Interviewer: A phenylalanine on a strand sits at the heart of this site, on an archaeal bis(5'-nucleosyl)-tetraphosphatase (asymmetrical).

The target sequence is: MGREISAAAVVYYEKQFLLLKYELGHWEFVKGHVEEGESPKDTVMRELREETGITEAKLMDGFKETYDYFFKKEGETIYKKVYCFLIRSETEKVELSFEHVDYRWLPFEKAIEKATYKNAKTILRKAKKFLELKTK

The starting minibinder, 66 residues long, is: EEPRDLVLELRLGDATAQMFAYPNDLQYEMVLTLGDHVFIASTPADDDAPDIYKEVLEVFVRENGQ

The two are predicted to dock like this:
């Protein structure tokens, strides 16, 4: 059984969440593989810059969520763990990389509806709850 | 608290892997239990899912058995 590690960014700007449309048609967070010598935190900040051009952003302390999934790749079962971070962007400007065909900034309810996978919906709910505790 | 359907249950000894489908989701959710050990993961909702869950259940029992 093979193993992969990825990091995903729940990016928000003024109470709106960023979702990207991938070439295969699904809507999901900024996400990428953790490279050798990187921490998941380093990965998520690199992927944010590479996929969206956003550099003026702050990783929110205290939000650390993960999810796990398995898939077949060339006959081998791969275990993937995804580390999710919450990131406040200082800008709404997005410059997509070639891997992505569209993006949306959406308020929570619309983001939940737009996200293709339950994993992303679950993480969005946790991010919303975390932000609500911070804003009082 | 989305509704879900149990679409498959696999057993190995006292351990169970349950696969759940959610409306409009392209993934199954697997819940593995053995005593008080619980592991939750997902997989693409495709023909490979049953074999994946069997393999994962075997690993789960090996790591948490005894």
């Amino acid at each position: 059984m093979g193993r992969e590690i990825s990091a995903a960014a729940v990016v928000y700007y003024e109470k709106q969440f960023l979702l990207l449309k991938y070439e295969l048609g699904h809507w999901e967070f900024v996400k990428g593989h953790v490279e050798e010598g990187e921490s998941p935190k380093d990965t998520v900040m690199r992927e944010l810059r590479e996929e969206t051009g956003i550099t003026e952003a702050k990783l929110m302390d205290g939000f650390k969520e993960t999810y796990d999934y398995f898939f077949k790749k060339e006959g081998e079962t791969i275990y993937k763990k995804v580390y999710c971070f919450l990131i406040r962007s200082e800008t709404e400007k997005v410059e997509l990389s070639f891997e992505h065909v569209d993006y949306r900034w959406l308020p929570f309810e619309k983001a939940i509806e737009k996200a293709t996978y339950k994993n992303a919906k679950t993480i969005l709910r946790k991010a919303k709850k975390f932000l609500e505790l911070k804003t009082k | 608290e989305e509704p879900r359907d149990l679409v498959l249950e696999l057993r190995l000894g006292d351990a169970t892997a349950q696969m759940f489908a959610y409306p409009n989701d392209l993934q199954y959710e697997m819940v593995l239990t053995l005593g008080d050990h619980v592991f939750i993961a997902s997989t693409p909702a495709d023909d490979d899912a049953p074999d994946i869950y069997k393999e994962v259940l075997e690993v789960f029992v090996r790591e948490n058995g005894q």

How do they meet?

Designer: That phenylalanine is target F70. The binder's fourth strand pairs with the backbone of target D68 and F70, while its helix lies against F70, K72 and T77. A binder loop and the third strand meet a second patch, target Y117 to N119. The structures and every effect on binding come from computation, not experiment.

Interviewer: What is the net effect on binding of the substitution Q27->E?

Designer: Essentially none is predicted, so the starting design remains the incumbent, our best so far. This third-strand position still rests on target Y117, but trades its hydrogen bond to N119 for one to the K118 backbone. The fourth strand also loses its contacts with target D68, so gains and losses may cancel.

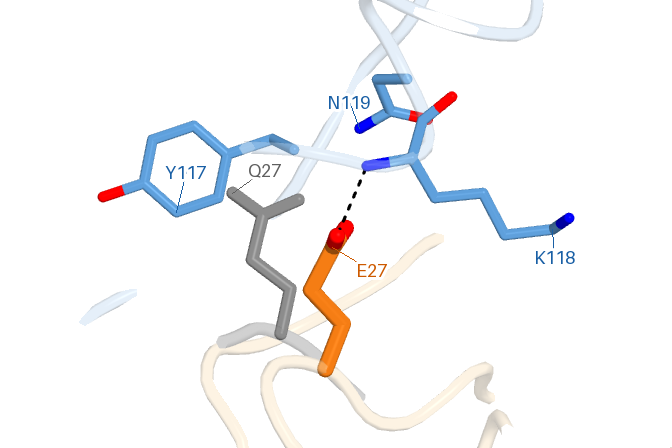
Q27->E, with the old side chain gray, the new one orange, and target Y117, K118 and N119 blue. Only one of the repeated predictions is pictured each time, with dashes for its possible hydrogen bonds; some don't hold up in repeat predictions, and the text doesn't count them.

Interviewer: If I introduce I40->T/S42->N/V59->E, does binding go down?

Designer: Yes, predicted binding drops. Binder S42 pairs with the target strand, whereas I40 only grazes target D68 and V59 grazes target M1. The variant has no reliable pose to show which substitution hurts.

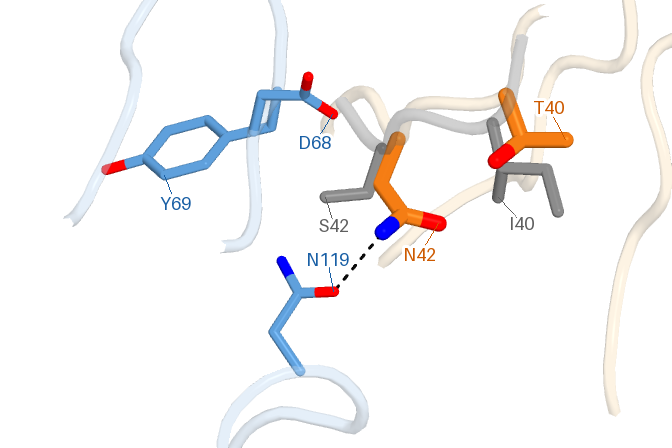
S42->N and I40->T with target D68, Y69 and N119.

Interviewer: Does Y22->D/A41->R/E55->D make it bind better?

Designer: No, it is predicted to bind worse, and its placement is uncertain. In the incumbent, Y22 leans on target K118, A41 on D68 and F70, and E55 forms a salt bridge with K72. Arginine may crowd the strand, or the shorter aspartate may fall short of K72.

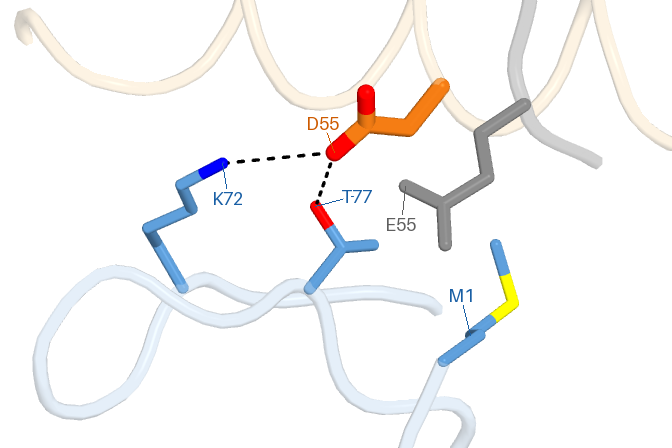
E55->D with target M1, K72 and T77.

Interviewer: Does E2->Q/Q27->L/D48->W make the binder stickier?

Designer: No, far less sticky in the prediction, with no dependable pose. Glutamine cannot keep E2's salt bridge to target R125, leucine cannot keep Q27's hydrogen bond to target N119, and tryptophan puts bulk where an acid lies against target K72. Any could contribute.

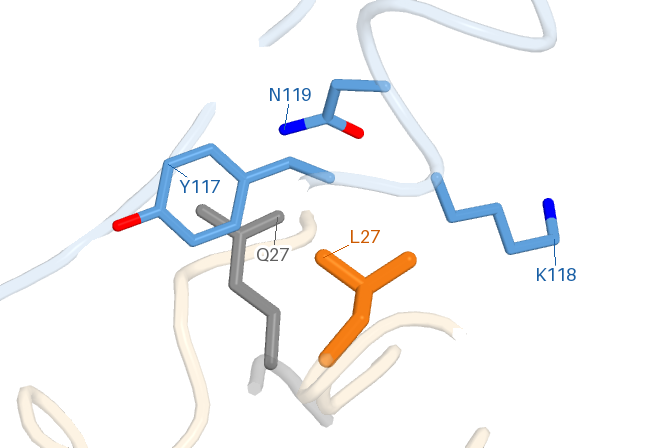
Q27->L, laid onto the earlier design's pose, with target Y117, K118 and N119.

Interviewer: With L26->A/I40->T/T43->V, would the complex be more or less stable?

Designer: Far less stable, as modelled. Alanine shortens the loop side chain resting on target Y117, and valine removes a hydroxyl beside target F70. Without a trustworthy pose, these are only possible causes.

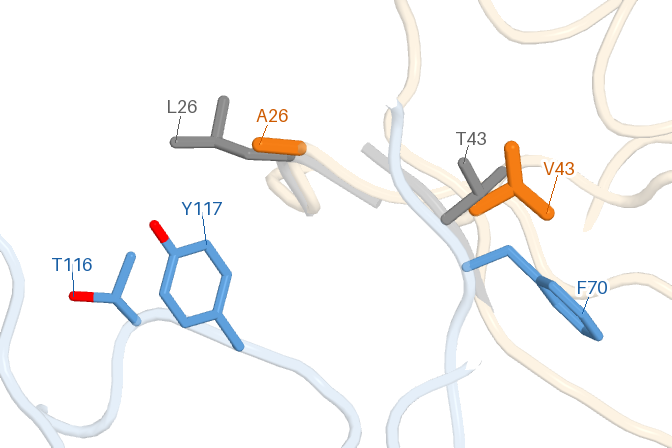
L26->A and T43->V with target F70, T116 and Y117.

Interviewer: True or false: L26->P changes binding very little.

Designer: False; predicted binding improves, and this becomes the incumbent. Proline keeps leucine's contact with target Y117 and adds T116, while binder S42 now settles against target Y69. Proline restricts the backbone, so it may hold the loop in a shape that suits this patch.

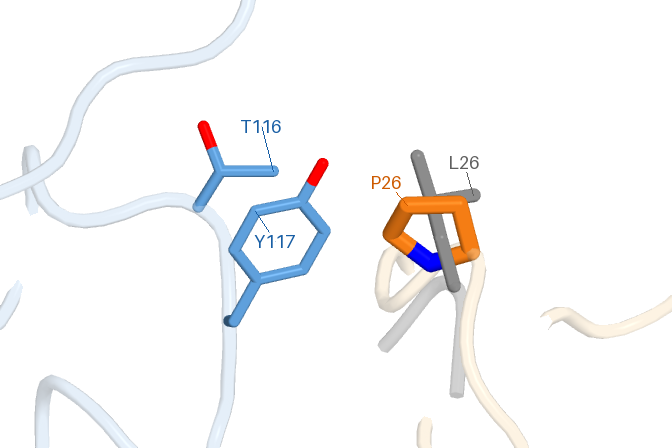
L26->P with target T116 and Y117.

Interviewer: What is the net effect of L12->D/N24->G/S42->N?

Designer: No net effect is predicted, so the incumbent stays. Binder N42 preserves the strand pairing and gains a hydrogen bond to target N119, but binder Q27 loses its own, perhaps an even exchange. Position 12 has no lasting target contact, and position 24 only brushes target T116 either way.

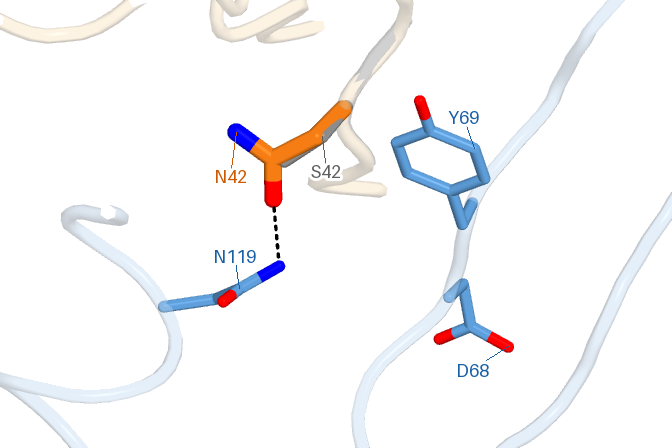
S42->N with target D68, Y69 and N119.

Interviewer: If I introduce I40->T alone, does binding go down?

Designer: No, computed binding holds steady, and the substitution is not kept. Either side chain hardly reaches target D68. This suggests the earlier losses involving I40->T owe more to its companions, although those designs lack P26.

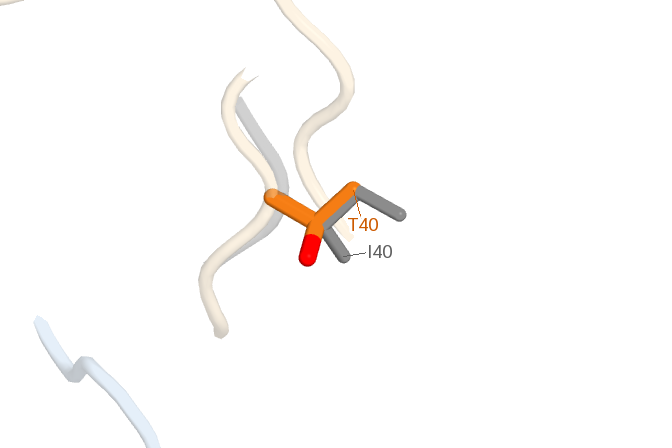
I40->T, with no target residue close enough to be drawn.

Interviewer: Does E1->A/V56->P/V59->A improve binding?

Designer: No, predicted binding is far worse, and no clear pose emerges. Binder E1 and V59 are peripheral, but V56 sits against target F70. Proline there removes a backbone hydrogen-bond donor and may distort the helix, though this round does not isolate it.

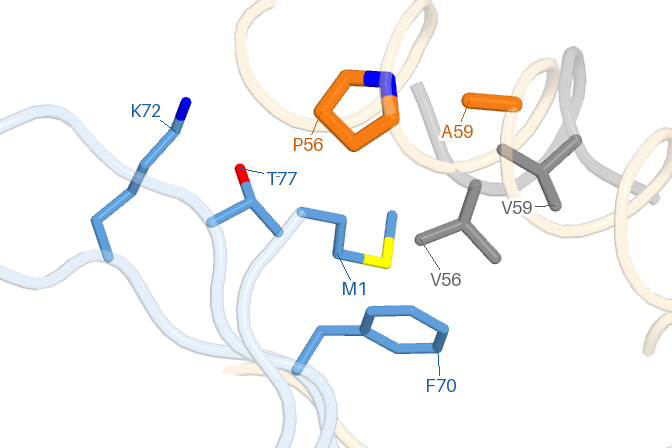
V56->P and V59->A with target M1, F70, K72 and T77.

Interviewer: Is the binder stickier with D25->V/S42->I/V56->M?

Designer: No, it is expected to be far less sticky, and cannot be placed with confidence. Valine has no polar side chain to replace D25's hydrogen bond to the target K118 backbone. Isoleucine in the paired strand, or methionine against target F70, may also fit poorly.

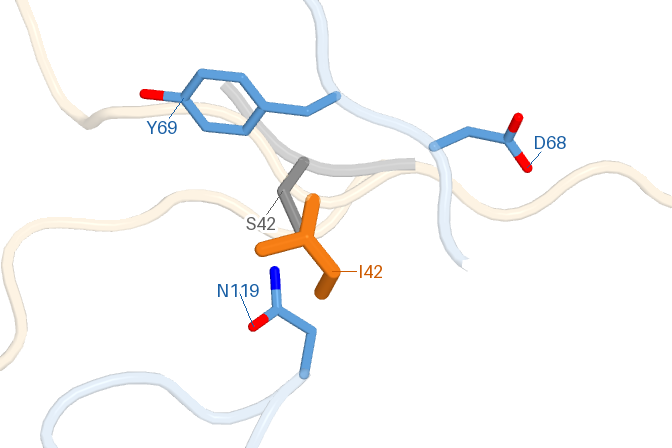
S42->I, laid onto the earlier design's pose, with target D68, Y69 and N119.

Interviewer: Would E55->A make the complex more or less stable?

Designer: Less stable, by prediction. From the binder helix, E55 forms a salt bridge with target K72, hydrogen-bonds to T77, and lies against M1 and T77. Alanine keeps none of this. As a lone substitution, it shows that the glutamate matters, probably for both reach and charge.

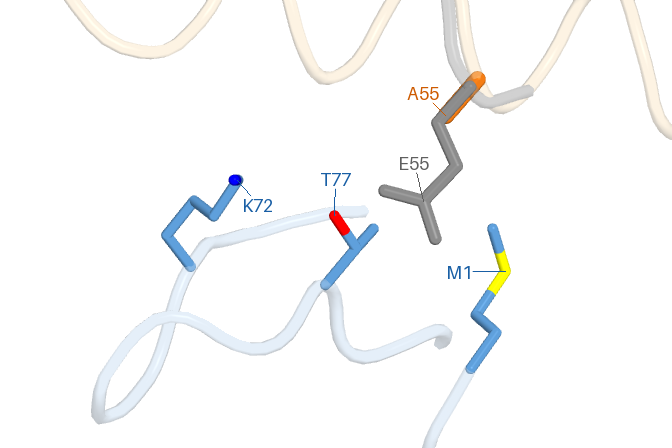
E55->A with target M1, K72 and T77.

Interviewer: True or false: E2->W/F39->I/A41->L makes little difference.

Designer: False; modelled binding deteriorates sharply, leaving the pose unresolved. Binder F39 and A41 both lie against target D68 and F70, so losing the ring and enlarging its neighbour may spoil a close fit. E2 only skims the target in this incumbent, but tryptophan could interfere too.

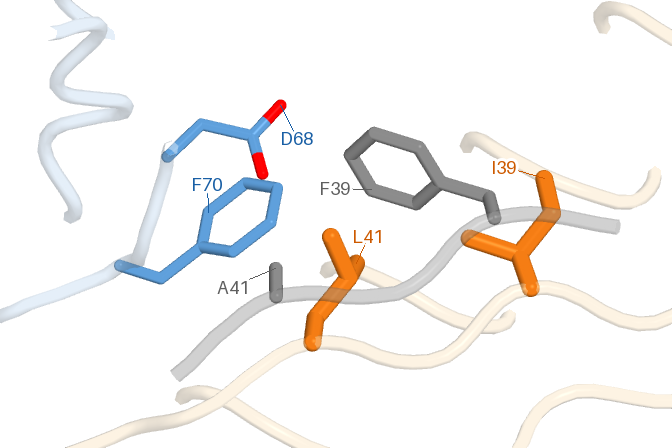
A41->L and F39->I with target D68 and F70.

Interviewer: What is the net effect of E1->D/E29->S/A41->F?

Designer: A large predicted loss, without a reliable pose. Serine gives up the salt bridge from binder E29 to target K118, and phenylalanine may crowd target D68 and F70. E1->D looks milder, since it keeps the charge at a marginal position.

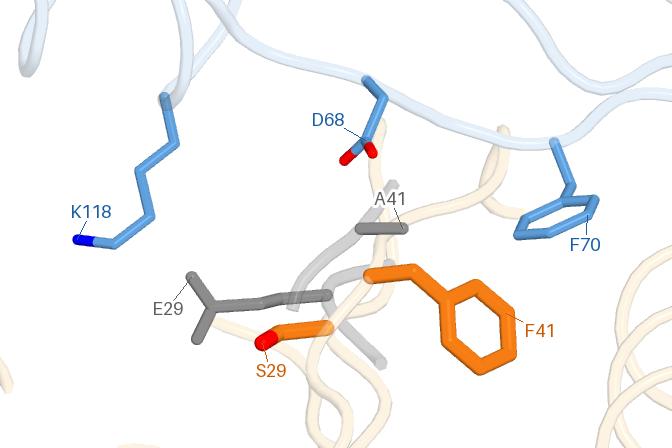
A41->F and E29->S with target D68, F70 and K118.

Interviewer: If I introduce N24->G/S42->N/Y53->F, does binding go down?

Designer: No, predicted binding goes up, and all three join the incumbent. Binder N42 keeps the strand pairing and now both touches and hydrogen-bonds to target N119, while Q27 loses that bond. G24 still only brushes target T116, and helix position 53 has no steady target contact before or after. Since N24->G/S42->N gives no gain alongside L12->D, the contacts alone don't explain this one.

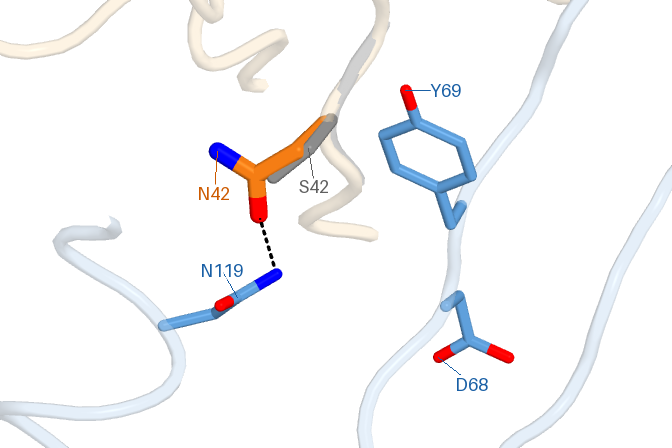
S42->N with target D68, Y69 and N119.

Interviewer: Does D25->Y/P26->V/T43->Y make it bind better?

Designer: No, it is computed to bind far worse, with its position in doubt. In the incumbent, D25 and T43 hydrogen-bond to the target backbone at K118 and F70, respectively, and P26 rests on T116 and Y117. Tyrosines may be too large for such close approaches, and valine may loosen the loop.

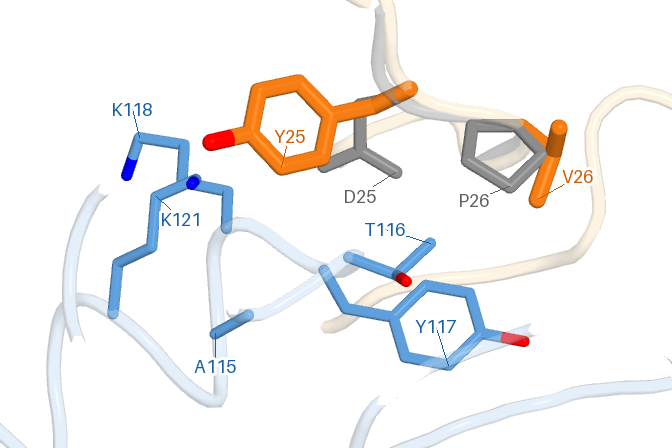
D25->Y and P26->V, laid onto the earlier design's pose, with target T116, Y117 and K118.

Interviewer: Does Y22->W/D25->P/A41->I make it stickier?

Designer: No, far less sticky as modelled, and no convincing pose appears. Binder Y22 and D25 both engage target K118, which a larger ring and a proline may disturb. Isoleucine also adds branched bulk beside target D68 and F70.

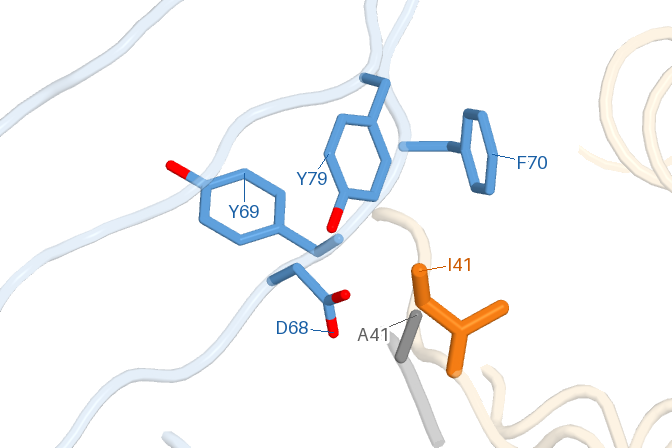
A41->I with target D68, Y69, F70 and Y79.

Interviewer: With P26->L/N42->S/F53->Y, is the complex more or less stable?

Designer: Far less stable in the prediction. These reversions preserve the strand pairing, but position 42 loses target Y69 and N119, and binder T43 loses its bond to the F70 backbone. Leucine still touches target T116 and Y117, hinting that proline's advantage lies more in loop shape than in contacts.

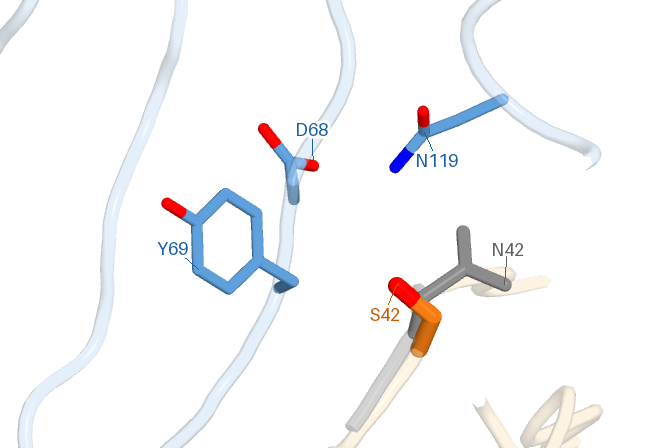
N42->S with target D68, Y69 and N119.

Interviewer: True or false: D25->S/Q27->E/T43->V changes binding very little.

Designer: False; predicted binding falls steeply. S25 lets go of target Y117 and K118, E27 keeps Y117 but loses Y69, and binder P26 slips off T116. V43, similar in size to threonine but without a hydroxyl, loses the bond to the target F70 backbone. Both patches suffer, so the cause may be shared.

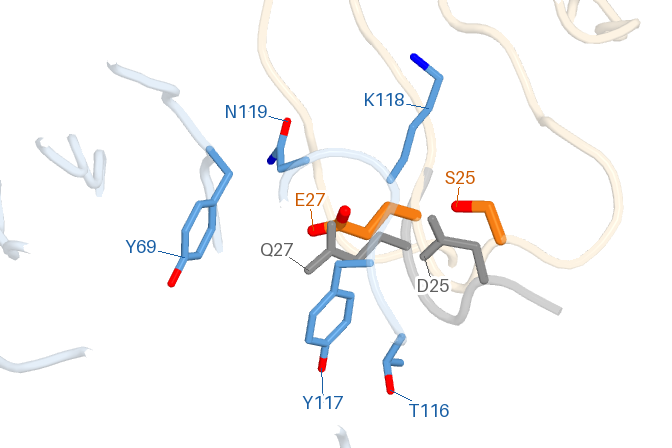
Q27->E and D25->S with target Y69, T116, Y117, K118 and N119.

Interviewer: What is the net effect of L12->D/L32->F/I40->T?

Designer: A net gain in predicted binding, making this the incumbent. Binder strand positions 12 and 32 have no steady target contact before or after, and position 40 still only grazes target D68. The contacts don't explain the gain; an effect on the binder's own fold is possible.

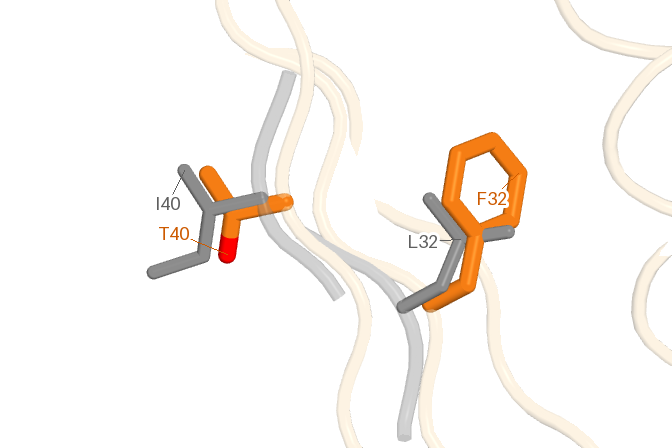
I40->T and L32->F, with no target residue close enough to be drawn.

Interviewer: Which design is best overall?

Designer: That one, which is predicted to bind far better than the start and has a confidently modelled interface. It carries L12->D/N24->G/L26->P/L32->F/I40->T/S42->N/Y53->F.

Its sequence is: EEPRDLVLELRDGDATAQMFAYPGDPQYEMVFTLGDHVFTANTPADDDAPDIFKEVLEVFVRENGQ

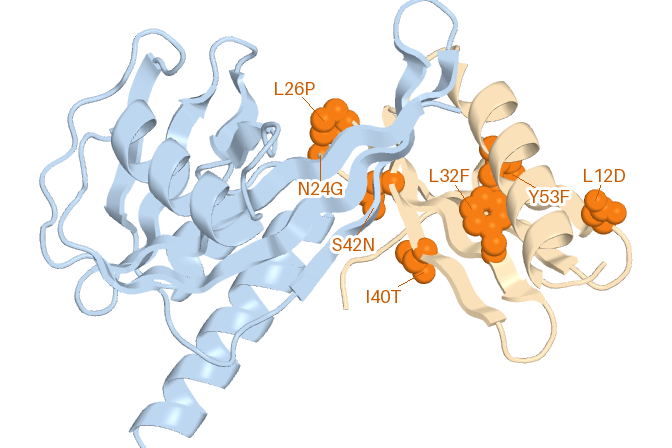
The final complex, with the target pale blue, the binder pale orange, and side chains that differ from the start as orange spheres.

Interviewer: So what does this target want from a binder?

Designer: The predictions favor a strand that pairs with target D68 and F70 through binder position 42, where the best design has asparagine. Around target F70 they favor nonpolar side chains, namely binder M30, F39, a small A41, I52 and V56, with T43 bonding to the backbone. Position 55 suits a long acid that reaches target K72 and T77.

At the second patch, they favor binder P26 against target T116 and Y117, D25 bonding to the K118 backbone, and Y22 and acidic E29 against that same lysine. Polar Q27 spans target Y69 and Y117, and binder E2 pairs with R125.

They disfavor shortening E55, adding bulk at 41, replacing D25 or T43, and putting proline in the helix. The lessons at 26 and 55 rest on single substitutions; the rest come from modelled contacts and combined changes, and are less certain.